# Fitting a helical minibinder to a fungal thioesterase domain

The target is a thioesterase domain-containing protein from Agaricomycetes, possibly a single domain of it: MASEDKPVTVKEALRAAKCNENVTEELREQMIMFMGDIPNYVGFAQTVSQRVLTTEMYLYRREEEPNKWEAKTISECVVTPDMTNYGGMMHGGCTSYIVDICTSVALALLQFHLGKVPLNVSQALNVMFHTPAPTGAKLKIISRTIVSGSRIQSTQCEIYDSTNSRLVATGTHTKMETSIKPPPQSKL

The starting binder has 63 residues: MSDEELEELLEALAEIFIALTRLAKEVRQNNDPDDEEAKEIIEALYRLAREVFRAIIKLHRSY

Computed backbone of the complex, before any changes:
Amino acid sequence: MASEDKPVTVKEALRAAKCNENVTEELREQMIMFMGDIPNYVGFAQTVSQRVLTTEMYLYRREEEPNKWEAKTISECVVTPDMTNYGGMMHGGCTSYIVDICTSVALALLQFHLGKVPLNVSQALNVMFHTPAPTGAKLKIISRTIVSGSRIQSTQCEIYDSTNSRLVATGTHTKMETSIKPPPQSKL
Amino acid sequence: MSDEELEELLEALAEIFIALTRLAKEVRQNNDPDDEEAKEIIEALYRLAREVFRAIIKLHRSY
Repeated sequence: MASEDKPVTVKEALRAAKCNENVTEELREQMIMFMGDIPNYVGFAQTVSQRVLTTEMYLYRREEEPNKWEAKTISECVVTPDMTNYGGMMHGGCTSYIVDICTSVALALLQFHLGKVPLNVSQALNVMFHTPAPTGAKLKIISRTIVSGSRIQSTQCEIYDSTNSRLVATGTHTKMETSIKPPPQSKL
Repeated sequence: MSDEELEELLEALAEIFIALTRLAKEVRQNNDPDDEEAKEIIEALYRLAREVFRAIIKLHRSY
């Protein structure tokens, strides 16, 4: 067997992640800090988020918008019983959570690349459920940024069941810059 | 601390974080990959960036 050293933690996966040349070592370290040091991953659904491993990170210029960047990430997760409904299929709430965190990873990659720190909160999360994923299914989650404006950021993702070659879900995630609202304008 | 002052502090910390990681990149680009002194400087810059990042998250969550 060639390599048997598969990453088992989020940090290990990011360290070994496949990247294109636009994802520098600096950017990889920023992502490791973001994914490993943010307390959000110690609270809600920690047992799930710790098993969603980002294994690939890419940055591209868009042909249609050549002065803009798109981030793409690929993450993996195996469906375990604690993620399922009574029928042994991944719970729709868990599917939605995976959309939330994986699109947030892609957005963070883009924001660090643009010289920003990702301090965004969810404004809208839209998920379409196509096919259930059973216990034991290996998920492939492909996440992409759509736009990163000053206040509003949007992303999309697709969740595939690689074991059964099916599209499990698609989603979009609109996030916004958390703001401490300024006092009413005095410029008038 | 006012909301406006907190936002200014977070922006300053974010600038410091970006500057520290950018400096680490510059050190790496301008030195032999095997230079032990350069490696130590890069590691120190990342340790500082990590602590600044933790402060950003802590302050952000308090509001």

The site runs along a target helix that begins with the acidic Glu25 and Glu26 and continues through Gln30, Met33, Phe34 and Asp37. Beside it lie the target's hydrophobic Phe112, a loop carrying Val117 and Leu119, and a tail that includes Lys181 and Pro182. The binder lays two helices across this surface.

None of these binders has been made or tested, so every structure and binding effect here is a prediction. Each mutant is built on the best design so far, called the template, and compared with it.

## The hydrophobic center

Does F53Y weaken or strengthen the binder's grip? It is predicted to weaken it greatly. Binder Phe53, on the second helix, rests against the target's Met33, Phe34, Asp37 and Val117, while the tyrosine mutant finds no reliable binding position. The only addition is a hydroxyl, which is probably costly to bury in such greasy surroundings.

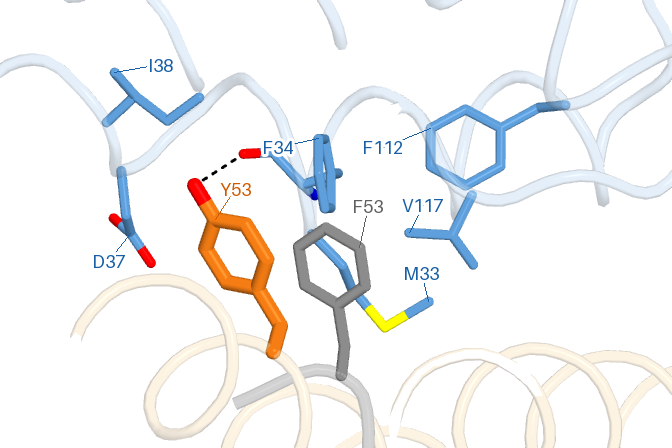
F53Y beside target Met33, Phe34, Asp37 and Val117, with the old side chain gray, the new one orange and target residues blue. The close-ups each come from a single predicted structure, whose polar contacts are dashed; the discussion ignores those that don't recur across predictions.

What is the expected outcome of A14Q relative to the template? Binding is likely improved. Binder Ala14, on the first helix, touches target Val117, and glutamine keeps that contact while reaching Leu119 too. The longer side chain plausibly covers more of the loop. Elsewhere, binder Arg50 no longer sits near the similarly charged target Lys11, which may also help. A14Q joins the template.

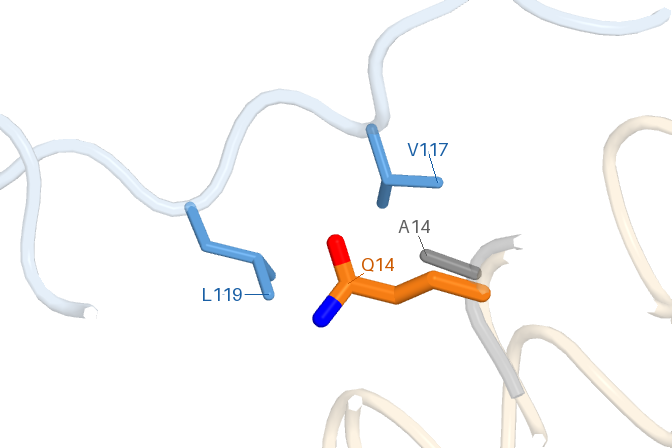
A14Q with target Val117 and Leu119.

Do E7Q and F17Y together impair binding? Yes, severely, according to the prediction. In the template, binder Glu7 only grazes target Ser179 and Lys181, whereas binder Phe17 nestles among target Gln30, Met33, Phe112 and Val117. The mutant cannot be placed with confidence. Another buried hydroxyl is the likelier culprit, although the two mutations are not separated here.

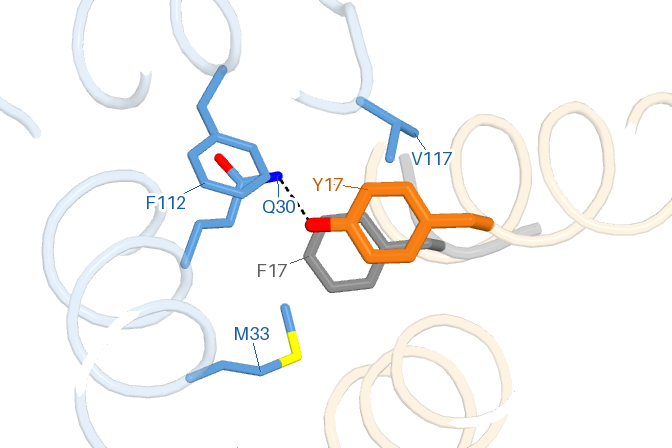
F17Y among target Gln30, Met33, Phe112 and Val117.

## Along the target helix, from Glu25 to Asp37

Should A24S and R28A go into the next round of design? No, the pair is predicted to undermine binding badly. Binder Ala24 brushes target Glu26, and binder Arg28 lies against target Glu25 and Glu26, forming a salt bridge with the latter. No convincing complex emerges for the mutant. Alanine has neither the reach nor the charge of arginine, which could explain this, but the serine may contribute.

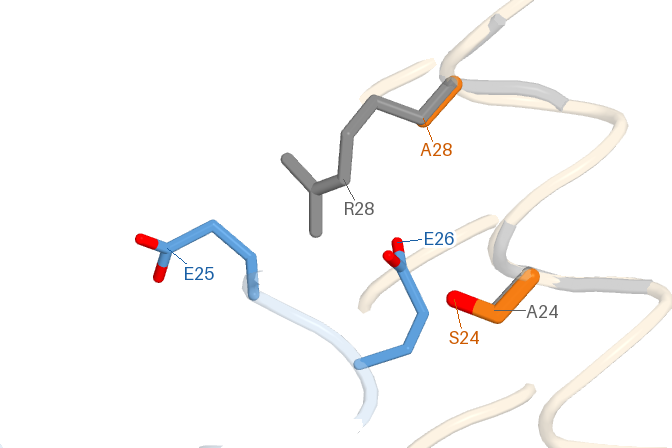
R28A and A24S, laid onto the template's pose, near target Glu25 and Glu26.

Would R28H make the binder hold the target any differently? Yes, far more weakly in the model. The binder no longer has a dependable placement, and this time position 28 alone is responsible. Histidine is shorter than arginine and mostly uncharged at neutral pH, so it is presumably a poor partner for the target's glutamates.

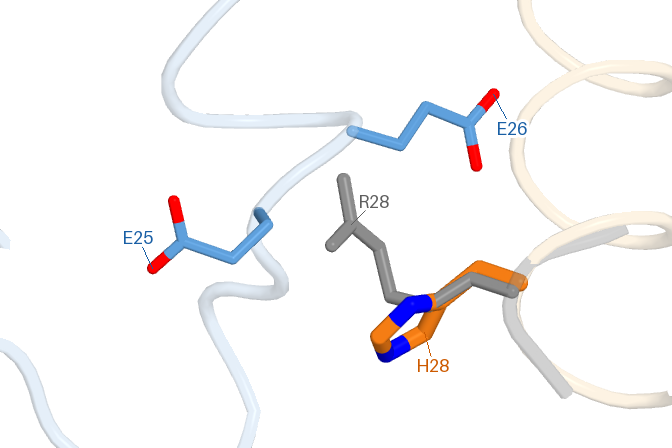
R28H opposite target Glu25 and Glu26.

Do F17L and R50I loosen or tighten the grip? They loosen the predicted grip sharply. Binder Phe17 fills the space around target Met33 and Phe112, while binder Arg50 stretches along target Met33 and Asp37. With both replaced, the binding arrangement becomes uncertain. Leucine lacks the broad aromatic face, and isoleucine puts a branched hydrocarbon near an acid, so either could be at fault.

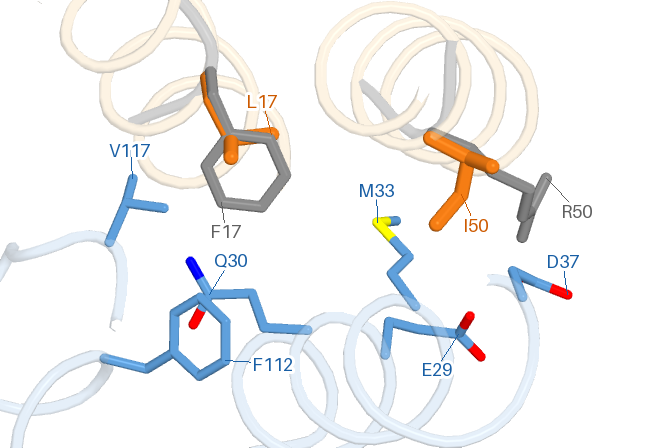
F17L and R50I, laid onto the template's pose, with target Gln30, Met33, Asp37 and Phe112.

How is F17L expected to fare when paired with A24M? Binding is likely much impaired. Here the leucine comes with a long side chain where binder Ala24 only skimmed target Glu26, and again no trustworthy complex results. Methionine might crowd that spot. Leucine is common to both of these mutants, which casts suspicion on it, though it is never tried alone.

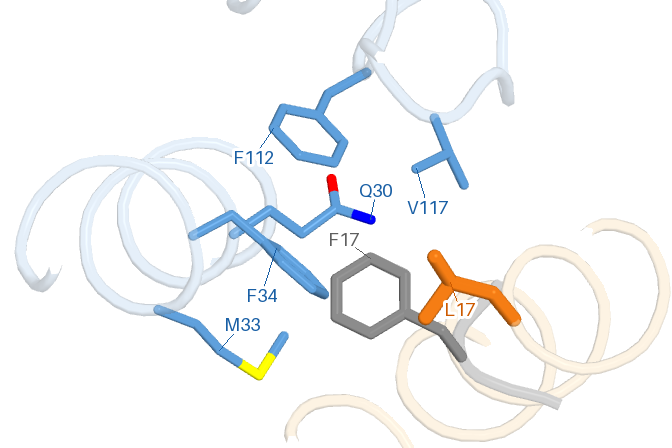
F17L surrounded by target Gln30, Met33, Phe34, Phe112 and Val117.

Does R28K impair binding? Yes, modelled binding is weaker. Binder Lys28 still touches target Glu25 and forms a salt bridge with it, but gives up arginine's hold on target Glu26. Binder Arg50 also ends up near target Lys11 again. The loss is milder than with histidine, suggesting that positive charge does part of the job and that arginine's longer, forked side chain adds something more.

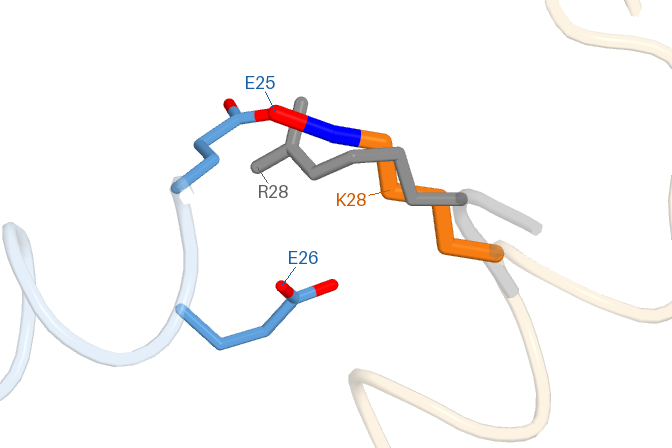
R28K next to target Glu25 and Glu26.

Is R54S worth carrying forward? It is optional, since predicted binding seems unaffected. In this template, binder Arg54 makes only glancing contact with target Asp37, and serine makes no lasting contact at all. There is apparently little to lose here. A hydrogen bond appears between binder Glu7 and the backbone of target Lys181, with no net benefit, and the template keeps arginine.

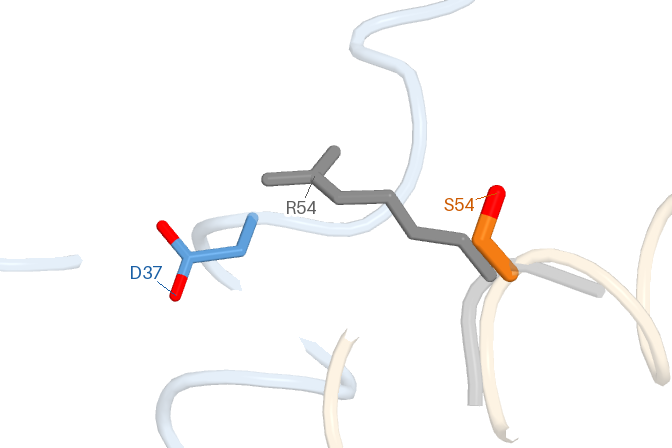
R54S near target Asp37.

Would D3E with R28Q change how well the binder holds on? Yes, it is expected to bind more weakly. Binder position 3 has no steady contact as either aspartate or glutamate. Binder Gln28 loses the salt bridge to target Glu26 and hardly reaches target Glu25, making it the more plausible cause. Binder Lys25 now pairs with target Glu26, and binder Leu10 meets target Ile180, but these gains do not make up the difference.

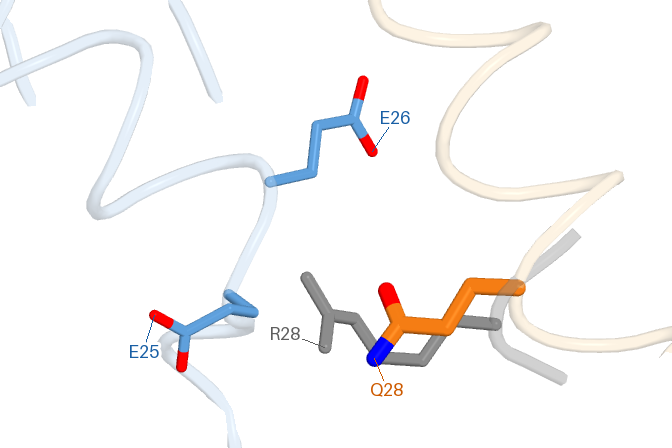
R28Q beside target Glu25 and Glu26.

## The loops and the ends of the interface

Do Q14W and R50W weaken or strengthen the grip? The computed grip is far weaker. Binder Gln14 lies on target Val117 and Leu119, and binder Arg50 on target Met33 and Asp37. With tryptophan at both positions, the binder has no well-defined seat. Large rings can suit hydrophobic surfaces, but one or both of these may simply be too bulky to fit.

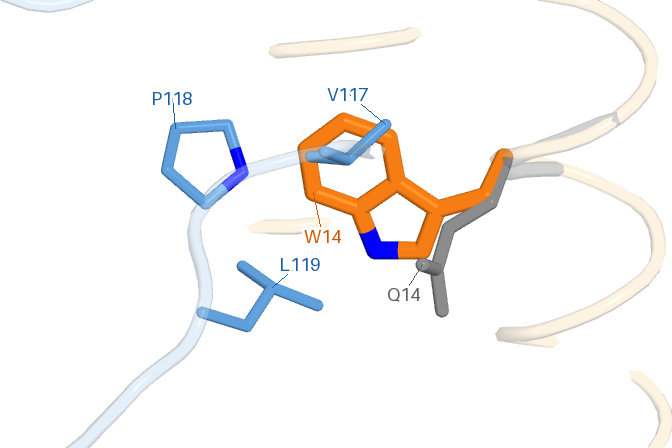
Q14W, laid onto the template's pose, against target Val117, Pro118 and Leu119.

What should we expect from E7Y together with K25E? Binding is likely much improved. Where binder Glu7 scarcely met the target's tail, Tyr7 rests on target Lys181 and Pro182, and aromatic rings often pair well with proline. Further along the first helix, binder Lys25 merely leaned on target Glu26, whereas the new glutamate also forms a hydrogen bond to its backbone.

An acid beside an acidic patch may look odd, but the first turn of a helix exposes backbone NH groups that a carboxylate can cap, and that may be happening here. Binder Thr21 and the backbone of binder Arg22 also gain hydrogen bonds to target Glu26. Meanwhile, binder Arg28 loses its salt bridge to that residue, and binder Gln14 slips off target Leu119. This mutant cannot divide the credit between its mutations, and both join the template.

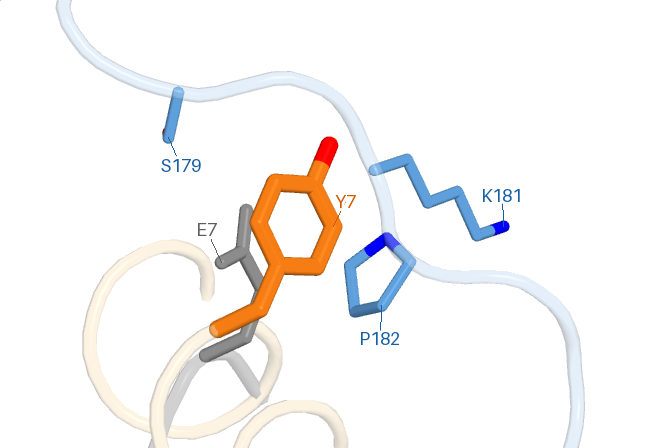
E7Y alongside target Ser179, Lys181 and Pro182.

Does H60W impair binding? No, predicted binding is left intact. Binder His60, near the end of the second helix, contacts target Leu119 and Thr178. Tryptophan keeps Leu119 and trades Thr178 for Asn120. Elsewhere, binder Asp3 meets target Pro182 and binder Gln14 regains target Leu119, while a salt bridge that this template makes between binder Arg54 and target Asp37 disappears. The exchange looks even, and histidine stays.

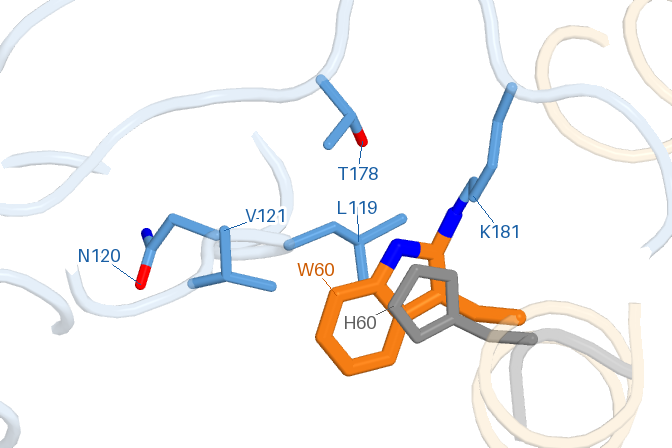
H60W with target Leu119, Asn120 and Thr178.

Should I57M go into the next round? It could go either way, as computed binding is about the same. Binder Ile57 only just reaches target Leu119, while methionine settles against both Ile38 and Leu119. That extra packing may be offset by the cost of pinning a flexible side chain, or by the loss, again, of binder Arg54's salt bridge. The template retains isoleucine.

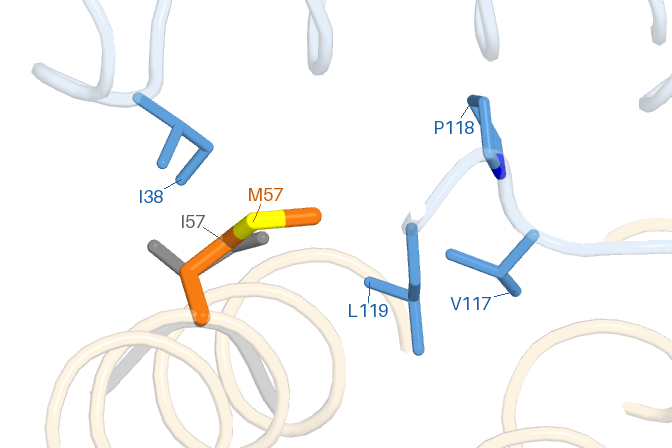
I57M near target Ile38 and Leu119.

Would Q14M plus R28K bind any differently from the template? Yes, much more weakly, by prediction. Binder Met14 touches target Leu119 as well as Val117, but binder Lys28 keeps only a trace of arginine's contact with target Glu25. Binder Ile56 also leaves target Leu119, while binder Leu10 picks up target Ile180. R28K was unfavorable alone in the earlier template and probably contributes, yet these contacts do not fully explain so large a drop.

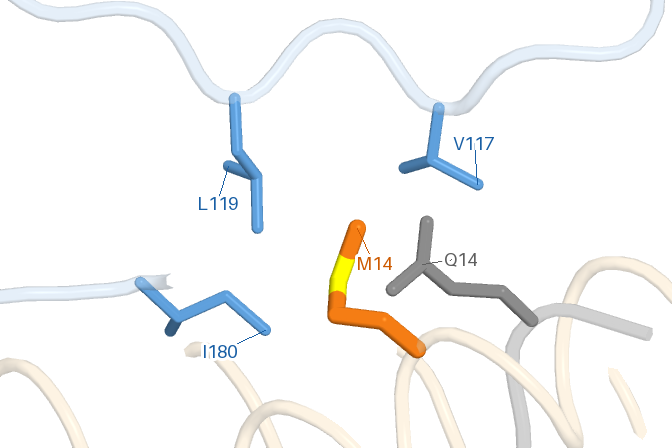
Q14M with target Val117, Leu119 and Ile180.

## Around the rim

Does R61F loosen or tighten the grip? Neither, the modelled grip is essentially unchanged. Binder Arg61 sits at the fringe, lightly touching target Ile38 and Tyr41, and phenylalanine makes no consistent contact. A hydrophobic ring presumably earns nothing unless it has a surface to lie on. The mutation is not kept.

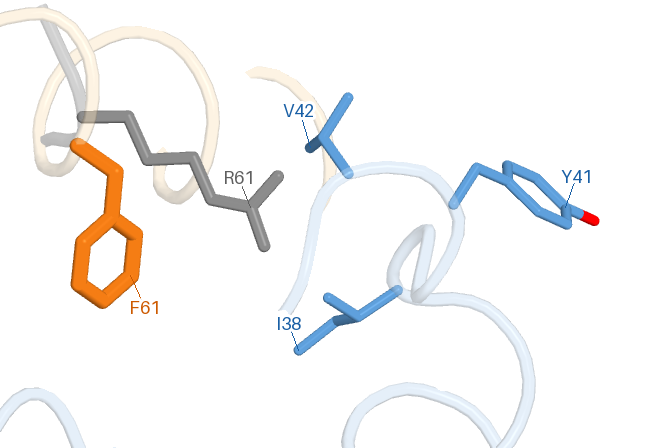
R61F near target Ile38, Tyr41 and Val42.

What is the expected effect of E25M on the binder? Binding is likely far poorer than the template's. Methionine still lies against target Glu26 but cannot make glutamate's hydrogen bond to its backbone. The bonds from binder Thr21 and Arg22 to that residue vanish too. Binder Arg28 recovers its salt bridge, and binder Ile57 and Tyr63 reach target Tyr41 and Ile180 respectively, without compensating. This single mutation suggests that binder Glu25 holds the polar network together, and the glutamate stays.

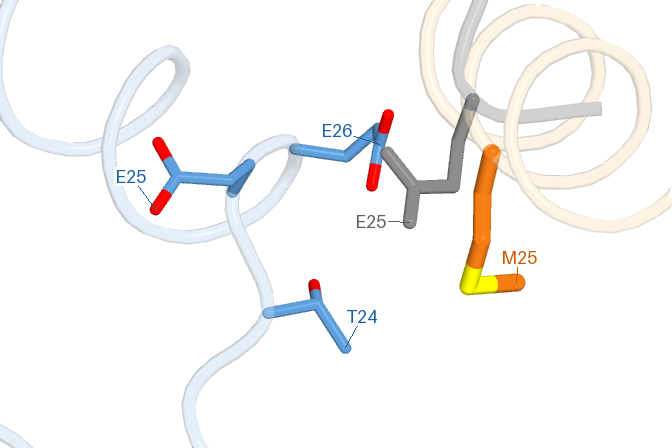
E25M facing target Thr24, Glu25 and Glu26.

Do S2T and D3Q impair binding? No, it is predicted to hold steady. Binder position 2, just before the first helix, has no regular contact as serine or threonine. Position 3 only brushes target Pro182, whether as aspartate or glutamine. Both seem too peripheral for these changes to matter, and the template is unchanged.

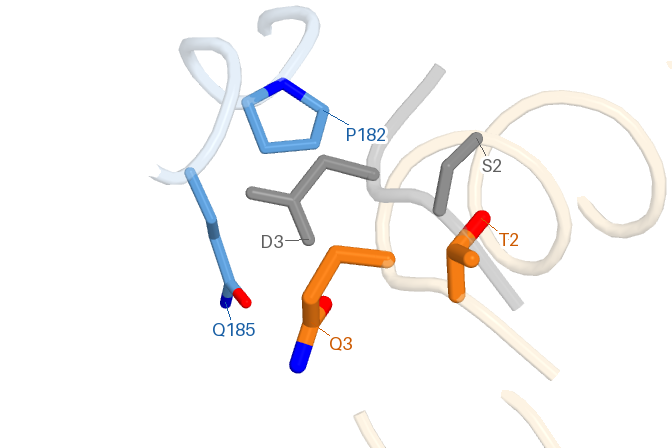
D3Q and S2T near target Pro182 and Gln185.

## What this target wants from a binder

The best design overall carries E7Y, A14Q and K25E. It is predicted to bind far better than the starting binder, with a confidently modelled interface.

Its sequence is: MSDEELYELLEALQEIFIALTRLAEEVRQNNDPDDEEAKEIIEALYRLAREVFRAIIKLHRSY

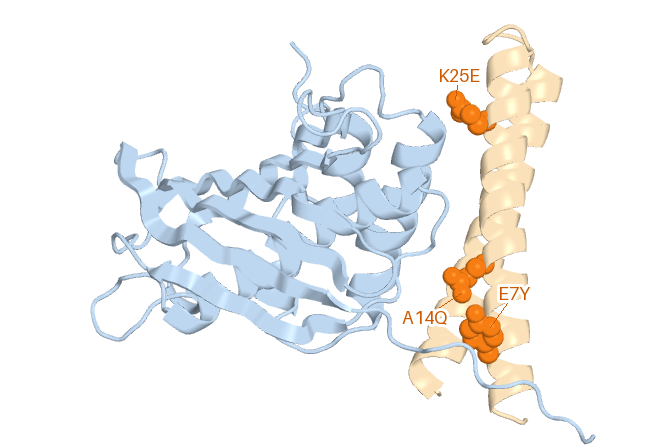
The whole final complex, with the target pale blue, the binder pale orange and side chains that differ from the start as orange spheres.

At the center, the predictions favor phenylalanine at binder positions 17 and 53, both against target Met33. The evidence is direct for Phe53, where even an added hydroxyl is very costly, while Phe17 is only ever changed alongside another residue. Next to target Val117, glutamine at binder position 14 is preferred to alanine.

At the start of the target helix, they favor a polar network around target Glu26, with binder Glu25 bonding to its backbone and binder Thr21 and Arg22 in support. Arginine fares better at binder position 28 than every replacement tried. At the other end, binder Tyr7 on target Lys181 and Pro182 belongs to the favored combination, though its own share is unknown.

The predictions argue against adding hydroxyls to the central rings, shortening binder Arg28, trading binder Glu25 for a hydrophobic residue, or placing tryptophans at binder positions 14 and 50 together. Binder positions 2, 3, 54, 57, 60 and 61 accept substitutions with little computed effect, making them the likeliest places to tune other properties, such as solubility.